Mutations in a minibinder against a GatB/YqeY domain-containing protein

The target is a GatB/YqeY domain-containing protein from the Bacteroidota/Chlorobiota group.

Target sequence: MELSDRIGSDMKEAMRSGEKLRLETLRSLRAVMLELEKSGKDNVTDDDELKAVMNQAKRRKDAAEQFRAAGRDDLAAKEDAELVFIELYLPKQLSDDDIKAEVNKIVQEAGASGPGDFKIVMPKAMAAMRGRADGSRVQAAVKSALEGSAG

Starting binder sequence: SKEIERAKKLMVKLVRAMFEEMGGTEEEFEKAMKNLWNELDENQLKVLAESDPEAVLEYLYYFVVSGLPEELKKKFFKAFLKVQKKVRKAMQ

Folding the sequences together gives this model.
């Protein structure tokens, strides 16, 4: 997979440039990719790798929020900087407004009109925004759209 | 410096271990080492000298694998994993 090659090439450059945080972050991504390869699956897919990178991004985002809540903006800033590096290996992430617009489009196309349609809309929304928005953001938008539907 | 020379000795040892695990020839090992020395700059050597042996092995894998024929890359990866396991045990 080309992602592992990109990470390796970027690690060499981070070493050359003295970018210590970038190098540390890339080692973490590489460790996750290595665990996927070691799992004995001959068919590690692009989707498997995308999900792994998304999980790493979510961990940084969650950690940063926890550090900010604890008043540790210094530690949150480190997590935010790592997140920036990780997101270079992901599709561009959607804004809250973009997510809302996409969910509203899906709700309209499905003919959905209320909270009872969540189980119809949610899978479609996740598929449409795969890799571009984490599931909790999509879920919140779907719930909001179905609750706010005014016929 | 002493740290750089120690790092170079470790690097030779680790690359040789990977080629031995792969069943590689002495000629293949020597070519890989020549390519490695030509590729590394001073800053990369400093990073290697400051790194523990497992990190050094990881970096060496990336520097060496990129120069290998495609047909050897899978074997080299498997050799890297075996050497990594040995290095982890030695560090305990």
């Amino acid at each position: 997979m080309e992602l592992s090659d990109r990470i390796g090439s970027d690690m060499k450059e981070a070493m050359r440039s003295g970018e210590k945080l970038r190098l540390e972050t890339l080692r973490s991504l590489r460790a996750v990719m290595l665990e996927l390869e070691k799992s004995g699956k001959d068919n590690v897919t692009d989707d498997d790798e995308l999900k792994a990178v998304m999980n790493q991004a979510k961990r940084r985002k969650d950690a940063a929020e926890q550090f900010r809540a604890a008043g540790r903006d210094d530690l949150a800033a480190k997590e935010d900087a790592e997140l920036v590096f990780i997101e270079l290996y992901l599709p561009k992430q959607l804004s809250d407004d973009d997510i809302k617009a996409e969910v509203n489009k899906i709700v309209q196309e499905a003919g959905a009109s209320g909270p009872g349609d969540f189980k119809i809309v949610m899978p479609k929304a996740m598929a449409a925004m795969r890799g571009r928005a984490d599931g909790s953001r999509v879920q919140a938008a779907v719930k909001s759209a179905l609750e706010g539907s005014a016929g | 410096s002493k740290e750089i020379e120690r790092a170079k000795k470790l690097m030779v040892k680790l690359v040789r271990a990977m080629f031995e695990e792969m069943g590689g020839t002495e000629e293949e090992f020597e070519k890989a080492m020549k390519n490695l020395w030509n590729e590394l700059d001073e800053n990369q050597l400093k990073v290697l000298a400051e790194s523990d042996p497992e990190a050094v092995l990881e970096y060496l894998y990336y520097f060496v694998v990129s120069g290998l024929p495609e047909e050897l890359k899978k074997k080299f990866f498997k050799a890297f994993l075996k050497v990594q396991k040995k290095v982890r045990k030695a560090m305990q």

All structures and binding effects described here are computed predictions, not measurements.

Trial 1. With the starting binder as the reference, what does the loop mutation D41A do?

Result: Predicted binding is weaker, and D41 stays. The aspartate forms a salt bridge with target R16, which alanine cannot make. The variant cannot be placed reliably on the target, so the lost charge pair is only a likely explanation.

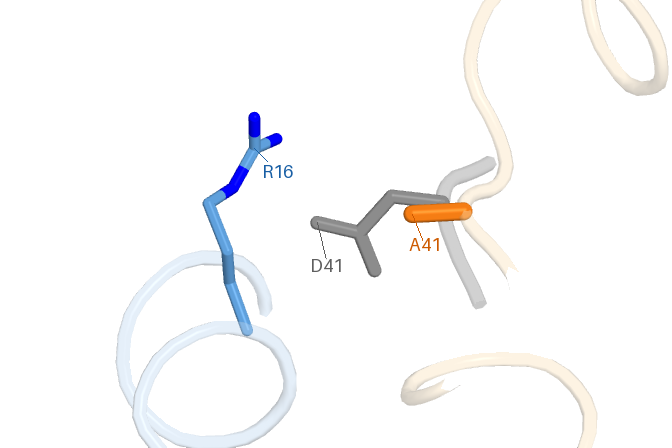
D41A laid onto the reference pose near target R16, with the old side chain in gray, the new one in orange and target residues in blue. Each close-up shows one of several predicted models, with close polar atoms joined by dashes; a bond that most other predictions lack is treated as absent in the text.

Trial 2. How does the binder respond to Q44M in helix 3?

Result: The mutation is predicted to be beneficial and joins the reference. Glutamine lies against target M15 and R16 and hydrogen-bonds to the backbone of target K12. Methionine keeps the M15 and R16 contacts without that bond, while binder N43 stops resting against R16. A flexible, nonpolar side chain may better suit a surface formed by a methionine and an arginine's hydrocarbon stem.

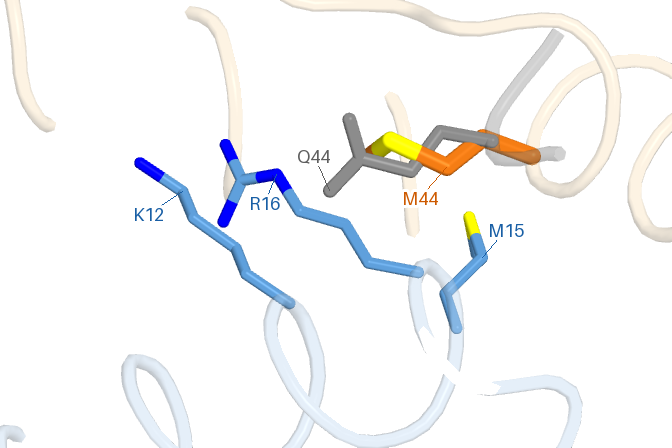
Q44M beside target K12, M15 and R16.

Trial 3. What happens when Y62I replaces an aromatic ring in helix 4 with a branched aliphatic side chain?

Result: Predicted binding is stronger, so the reference now carries Q44M/Y62I. Tyrosine leans on target R30, whereas isoleucine settles against target G8, M11 and K12. Binder M44 also gains contact with K12. Glycine leaves room on a helix surface, and the compact isoleucine may fit that space more closely.

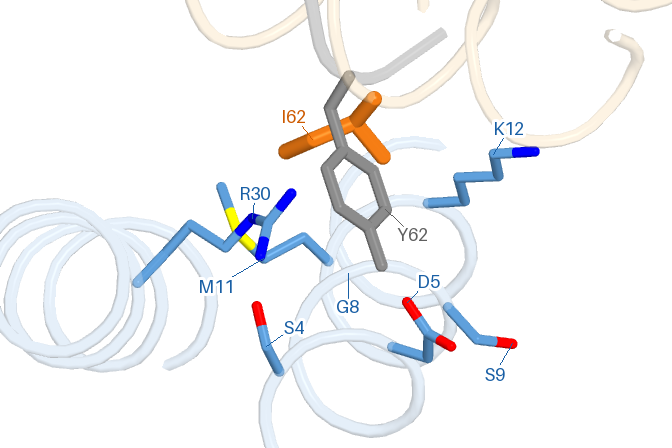
Y62I with nearby target residues, including G8, M11, K12 and R30.

Trial 4. What follows from Y59E, which adds an acid to helix 4?

Result: This mutation is predicted to be deleterious, and Y59 is kept. Tyrosine spans target M11, M15, L23 and R27. Glutamate still meets the methionines and forms a salt bridge with R27, but loses L23. Binder S51 gains a hydrogen bond to R27, while binder E58 loses its salt bridge there and binder I62 loses target K12. The design seems to give up broad ring contact just to swap one charge pair for another.

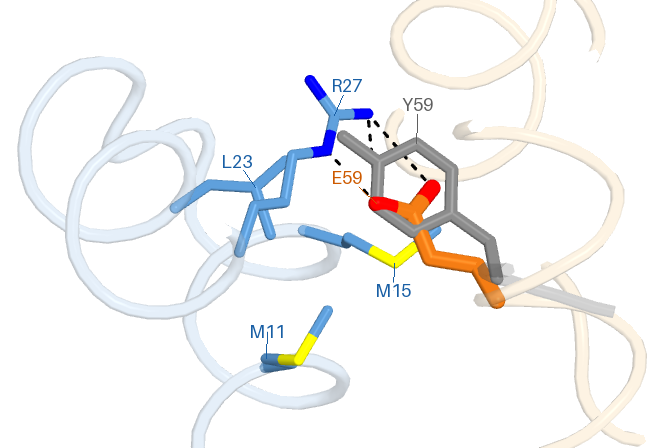
Y59E among target M11, M15, L23 and R27.

Trial 5. Does E54W, a bulky substitution in helix 4, alter predicted binding?

Result: It stays about the same, and the reference is unchanged. Glutamate and tryptophan both only graze target R27, suggesting that this position lies at the rim of the interface. A salt bridge appears elsewhere, between binder K74 and target D42, with no evident net benefit.

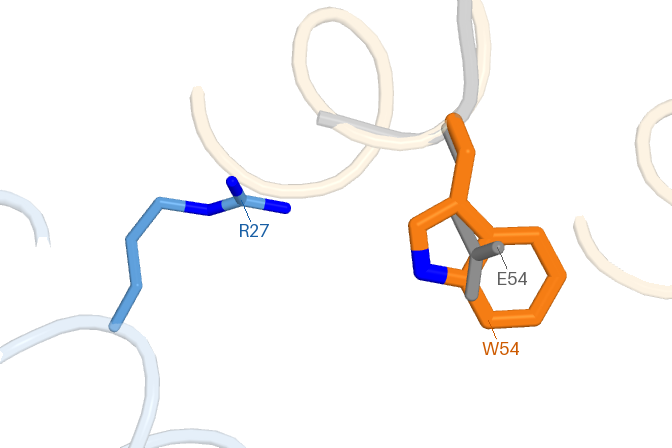
E54W near target R27.

Trial 6. What is the effect of I62T, which brings a hydroxyl group into helix 4?

Result: The predicted effect is neutral, and I62 remains. Threonine keeps target G8 but trades M11 and K12 for contact and a hydrogen bond with target R30. Binder M44 and S66 lose their links to K12, while binder E39 gains a backbone hydrogen bond with target R16 and binder Y61 meets target L34. These changes may balance, perhaps helped by a branched shape resembling isoleucine's.

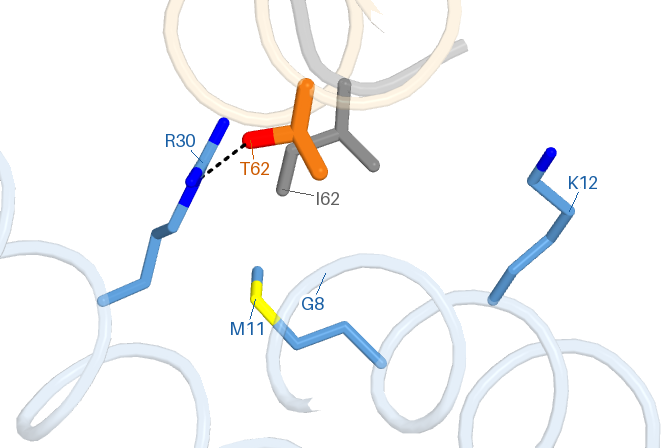
I62T with target G8, M11, K12 and R30.

Trial 7. How does F63M, in helix 4, compare with the reference?

Result: Predicted binding is similar, so F63 is retained. Methionine covers target K12 and M15 just as phenylalanine does, although binder M44 loses its K12 contact. Another sizeable hydrophobic side chain can apparently stand in for the ring.

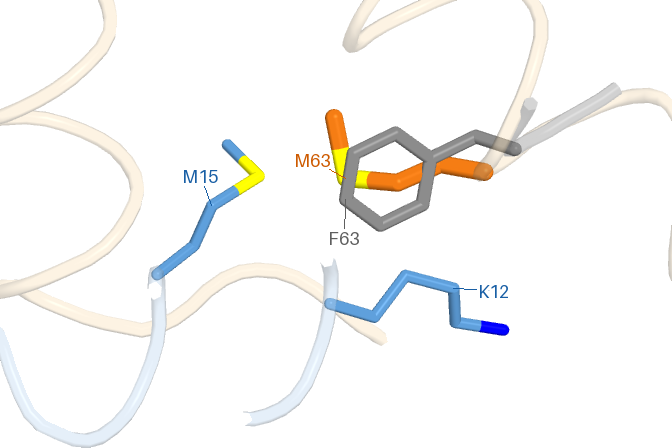
F63M next to target K12 and M15.

Trial 8. What comes of L81I, which moves a side-chain branch in helix 5?

Result: The mutation is predicted to be neutral and is not carried forward. Both isomers rest against target K38, and no other contacts change. This spot seems indifferent to the small difference in shape.

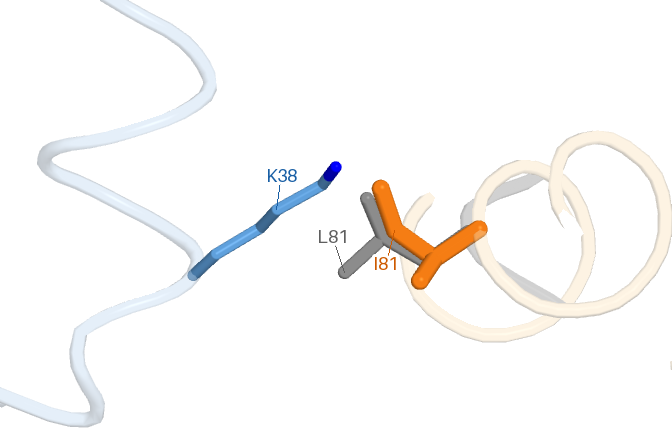
L81I alongside target K38.

Trial 9. What does the charge reversal E58R do in helix 4?

Result: Predicted binding is much weaker, and the reference keeps E58. Glutamate forms a salt bridge with target R27. An arginine would remove that attraction and could bring positive charges together, but the repulsion is an inference, since the variant has no dependable bound arrangement.

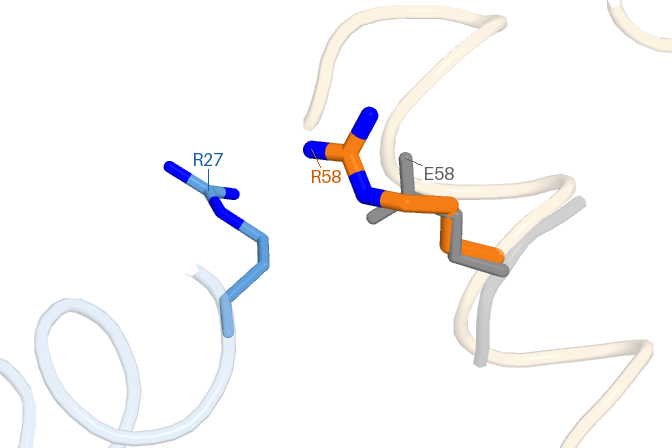
E58R and target R27.

Trial 10. How does the design fare with Y61R, also in helix 4?

Result: The change is predicted to be neutral, leaving the reference as it is. Tyrosine only brushes target R30 and L34, while arginine puts its positive charge near R30. Binder L48 loses contact with target M15, and binder E58 loses its salt bridge to target R27. These changes look unfavorable, so the contacts do not explain the outcome.

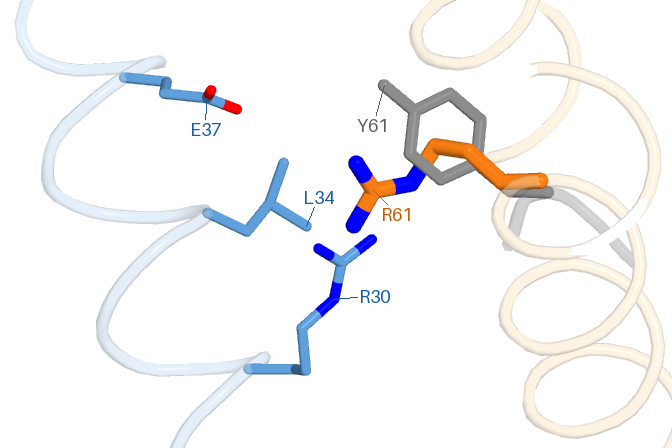
Y61R near target R30, L34 and E37.

Trial 11. What happens when F63D puts a short acid in place of a ring in helix 4?

Result: The mutation is predicted to be strongly deleterious and is dropped. Phenylalanine lies across target K12 and M15. Aspartate forms a salt bridge with K12 but leaves M15, and binder Y59 shifts toward K12, away from target M11, L23 and R27. Binder K74 also pairs with target D42. Since methionine is tolerated here, the position probably needs hydrophobic bulk that new salt bridges cannot replace.

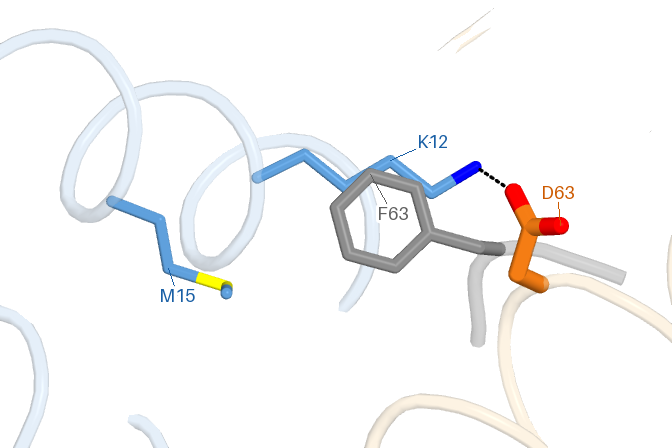
F63D beside target K12 and M15.

Trial 12. What is the outcome of I62F, which places a nonpolar ring in helix 4?

Result: Binding is predicted to weaken, so I62 stays. Phenylalanine retains target M11 but reaches to R30 and L34 in place of G8 and K12. Target K12 also loses its contact with binder M44 and its hydrogen bond with binder S66. Hydrophobicity alone seems insufficient, and the ring may be too large for the space by G8.

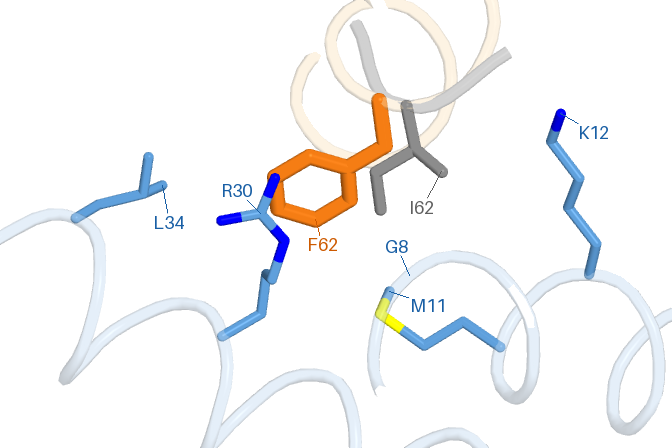
I62F among target G8, M11, K12, R30 and L34.

Trial 13. And what of I62W at the same position?

Result: It is predicted to be deleterious, and the reference holds. Tryptophan gives up target G8, M11 and K12 to lie against R30, and binder S66 again loses its hydrogen bond to K12. Tyrosine, phenylalanine and tryptophan all trail isoleucine, which supports a preference for a compact side chain.

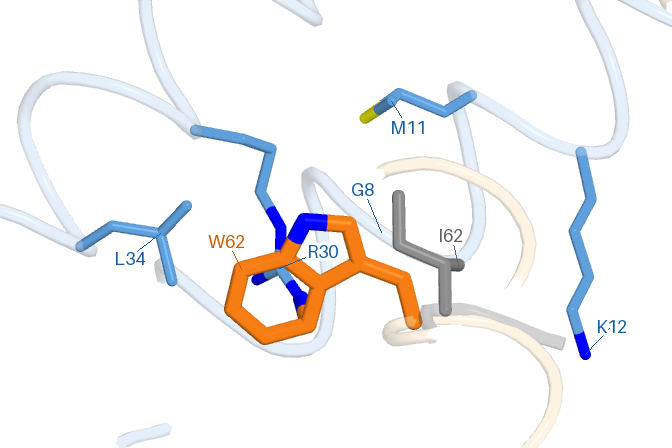
I62W with target G8, M11, K12, R30 and L34.

Trial 14. What does Y61H, a change to a smaller polar ring in helix 4, bring?

Result: The mutation is predicted to be beneficial, and the reference becomes Q44M/Y61H/Y62I. Where tyrosine only skims target R30 and L34, histidine hydrogen-bonds to R30. Binder K74 gains a salt bridge with target D42, and binder F80 loses contact with L34. An uncharged histidine can accept a hydrogen bond at a ring nitrogen, and its reach may suit this arginine.

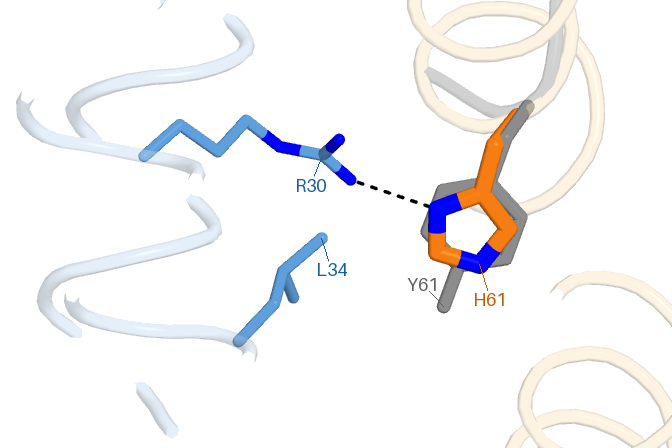
Y61H next to target R30 and L34.

Trial 15. How does this reference respond to an acid in helix 4, through I62D?

Result: Predicted binding is far weaker, and I62 is kept. Here isoleucine touches target G8, M11, K12 and R30. Aspartate holds only R30, forming a salt bridge, while binder H61 loses its hydrogen bond to that residue. Binder N43 no longer rests against target R16, and binder R88 approaches the like-charged target K38. The acid probably sacrifices nonpolar contact and competes with H61.

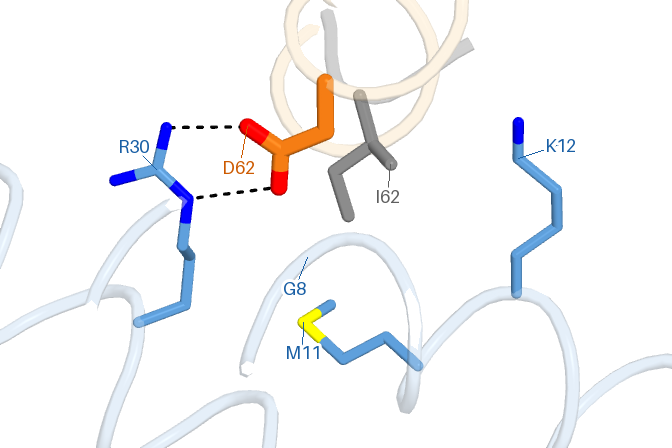
I62D beside target G8, M11, K12 and R30.

Trial 16. What if the aspartate goes one position earlier, as H61D?

Result: The predicted effect is strongly deleterious, so H61 remains. Histidine hydrogen-bonds to target R30, and an acid might seem a natural partner for that arginine. However, no trustworthy placement emerges for the variant, leaving the cause uncertain. Aspartate's short reach or its poor fit in helices could contribute.

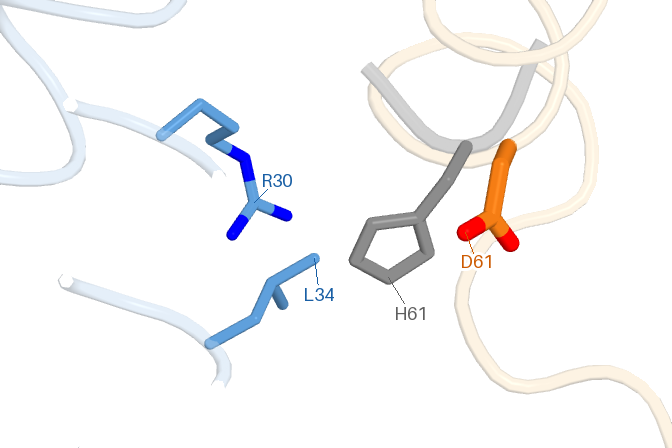
H61D with target R30 and L34.

Trial 17. What is the effect of removing a charge from helix 5 with K74M?

Result: Predicted binding is essentially unchanged, and K74 stays. Lysine forms a salt bridge with D42, in a target loop, whereas methionine makes no persistent contact with the target. That bridge comes and goes among variants and appears to contribute little.

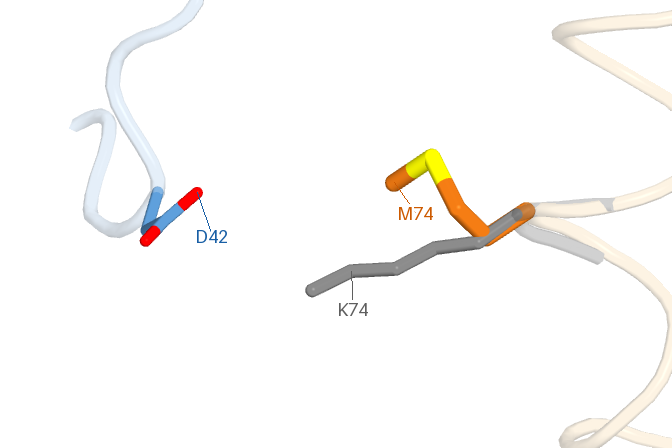
K74M and target D42.

Trial 18. How does F63M behave now that helix 4 also carries H61?

Result: It is again predicted to be neutral, and F63 is retained. This time methionine touches target K12 but not M15. Binder E39 and M44 stop lying against K12, while binder F80 regains target L34, which may offset the losses. A large nonpolar side chain seems to matter more here than the exact contacts it makes.

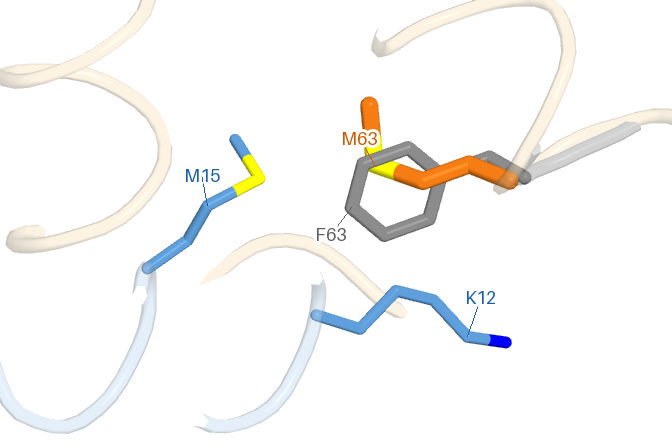
F63M in the H61 background, near target K12 and M15.

The best design overall is the reference from trial 14, Q44M/Y61H/Y62I. Its predicted binding is much stronger than that of the start, and its interface is modelled with confidence.

Final binder sequence: SKEIERAKKLMVKLVRAMFEEMGGTEEEFEKAMKNLWNELDENMLKVLAESDPEAVLEYLHIFVVSGLPEELKKKFFKAFLKVQKKVRKAMQ

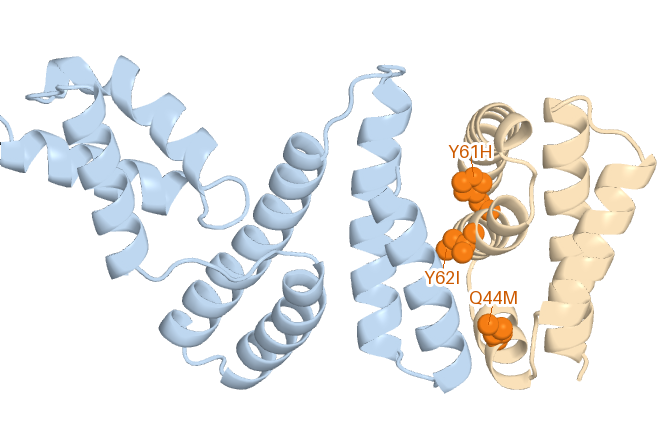
The final complex, with the target in pale blue, the binder in pale orange and the side chains that differ from the start as orange spheres.

The predictions favor a binder that covers the target's helical surface around G8, M11, K12 and M15 with nonpolar side chains, supplied here by binder M44, V47, L48, Y59, I62 and F63. Methionine is preferred to glutamine at binder position 44, and tyrosine to glutamate at 59. Position 62 suits a compact, branched, uncharged residue such as isoleucine or threonine, while 63 suits phenylalanine or methionine.

Around that patch, the predictions favor polar partners for the target's arginines: binder D41 near target R16, binder E58 for target R27 and binder H61 for target R30. The D41 salt bridge is seen in the starting model but not the final one, so its role is less certain. Binder positions 54, 74 and 81 tolerate the mutations tried. The changes to avoid in the binder are aromatic rings at 62, alanine at 41, charge reversal at 58, and acids at 59, 61, 62 or 63, even where they offer a new salt bridge.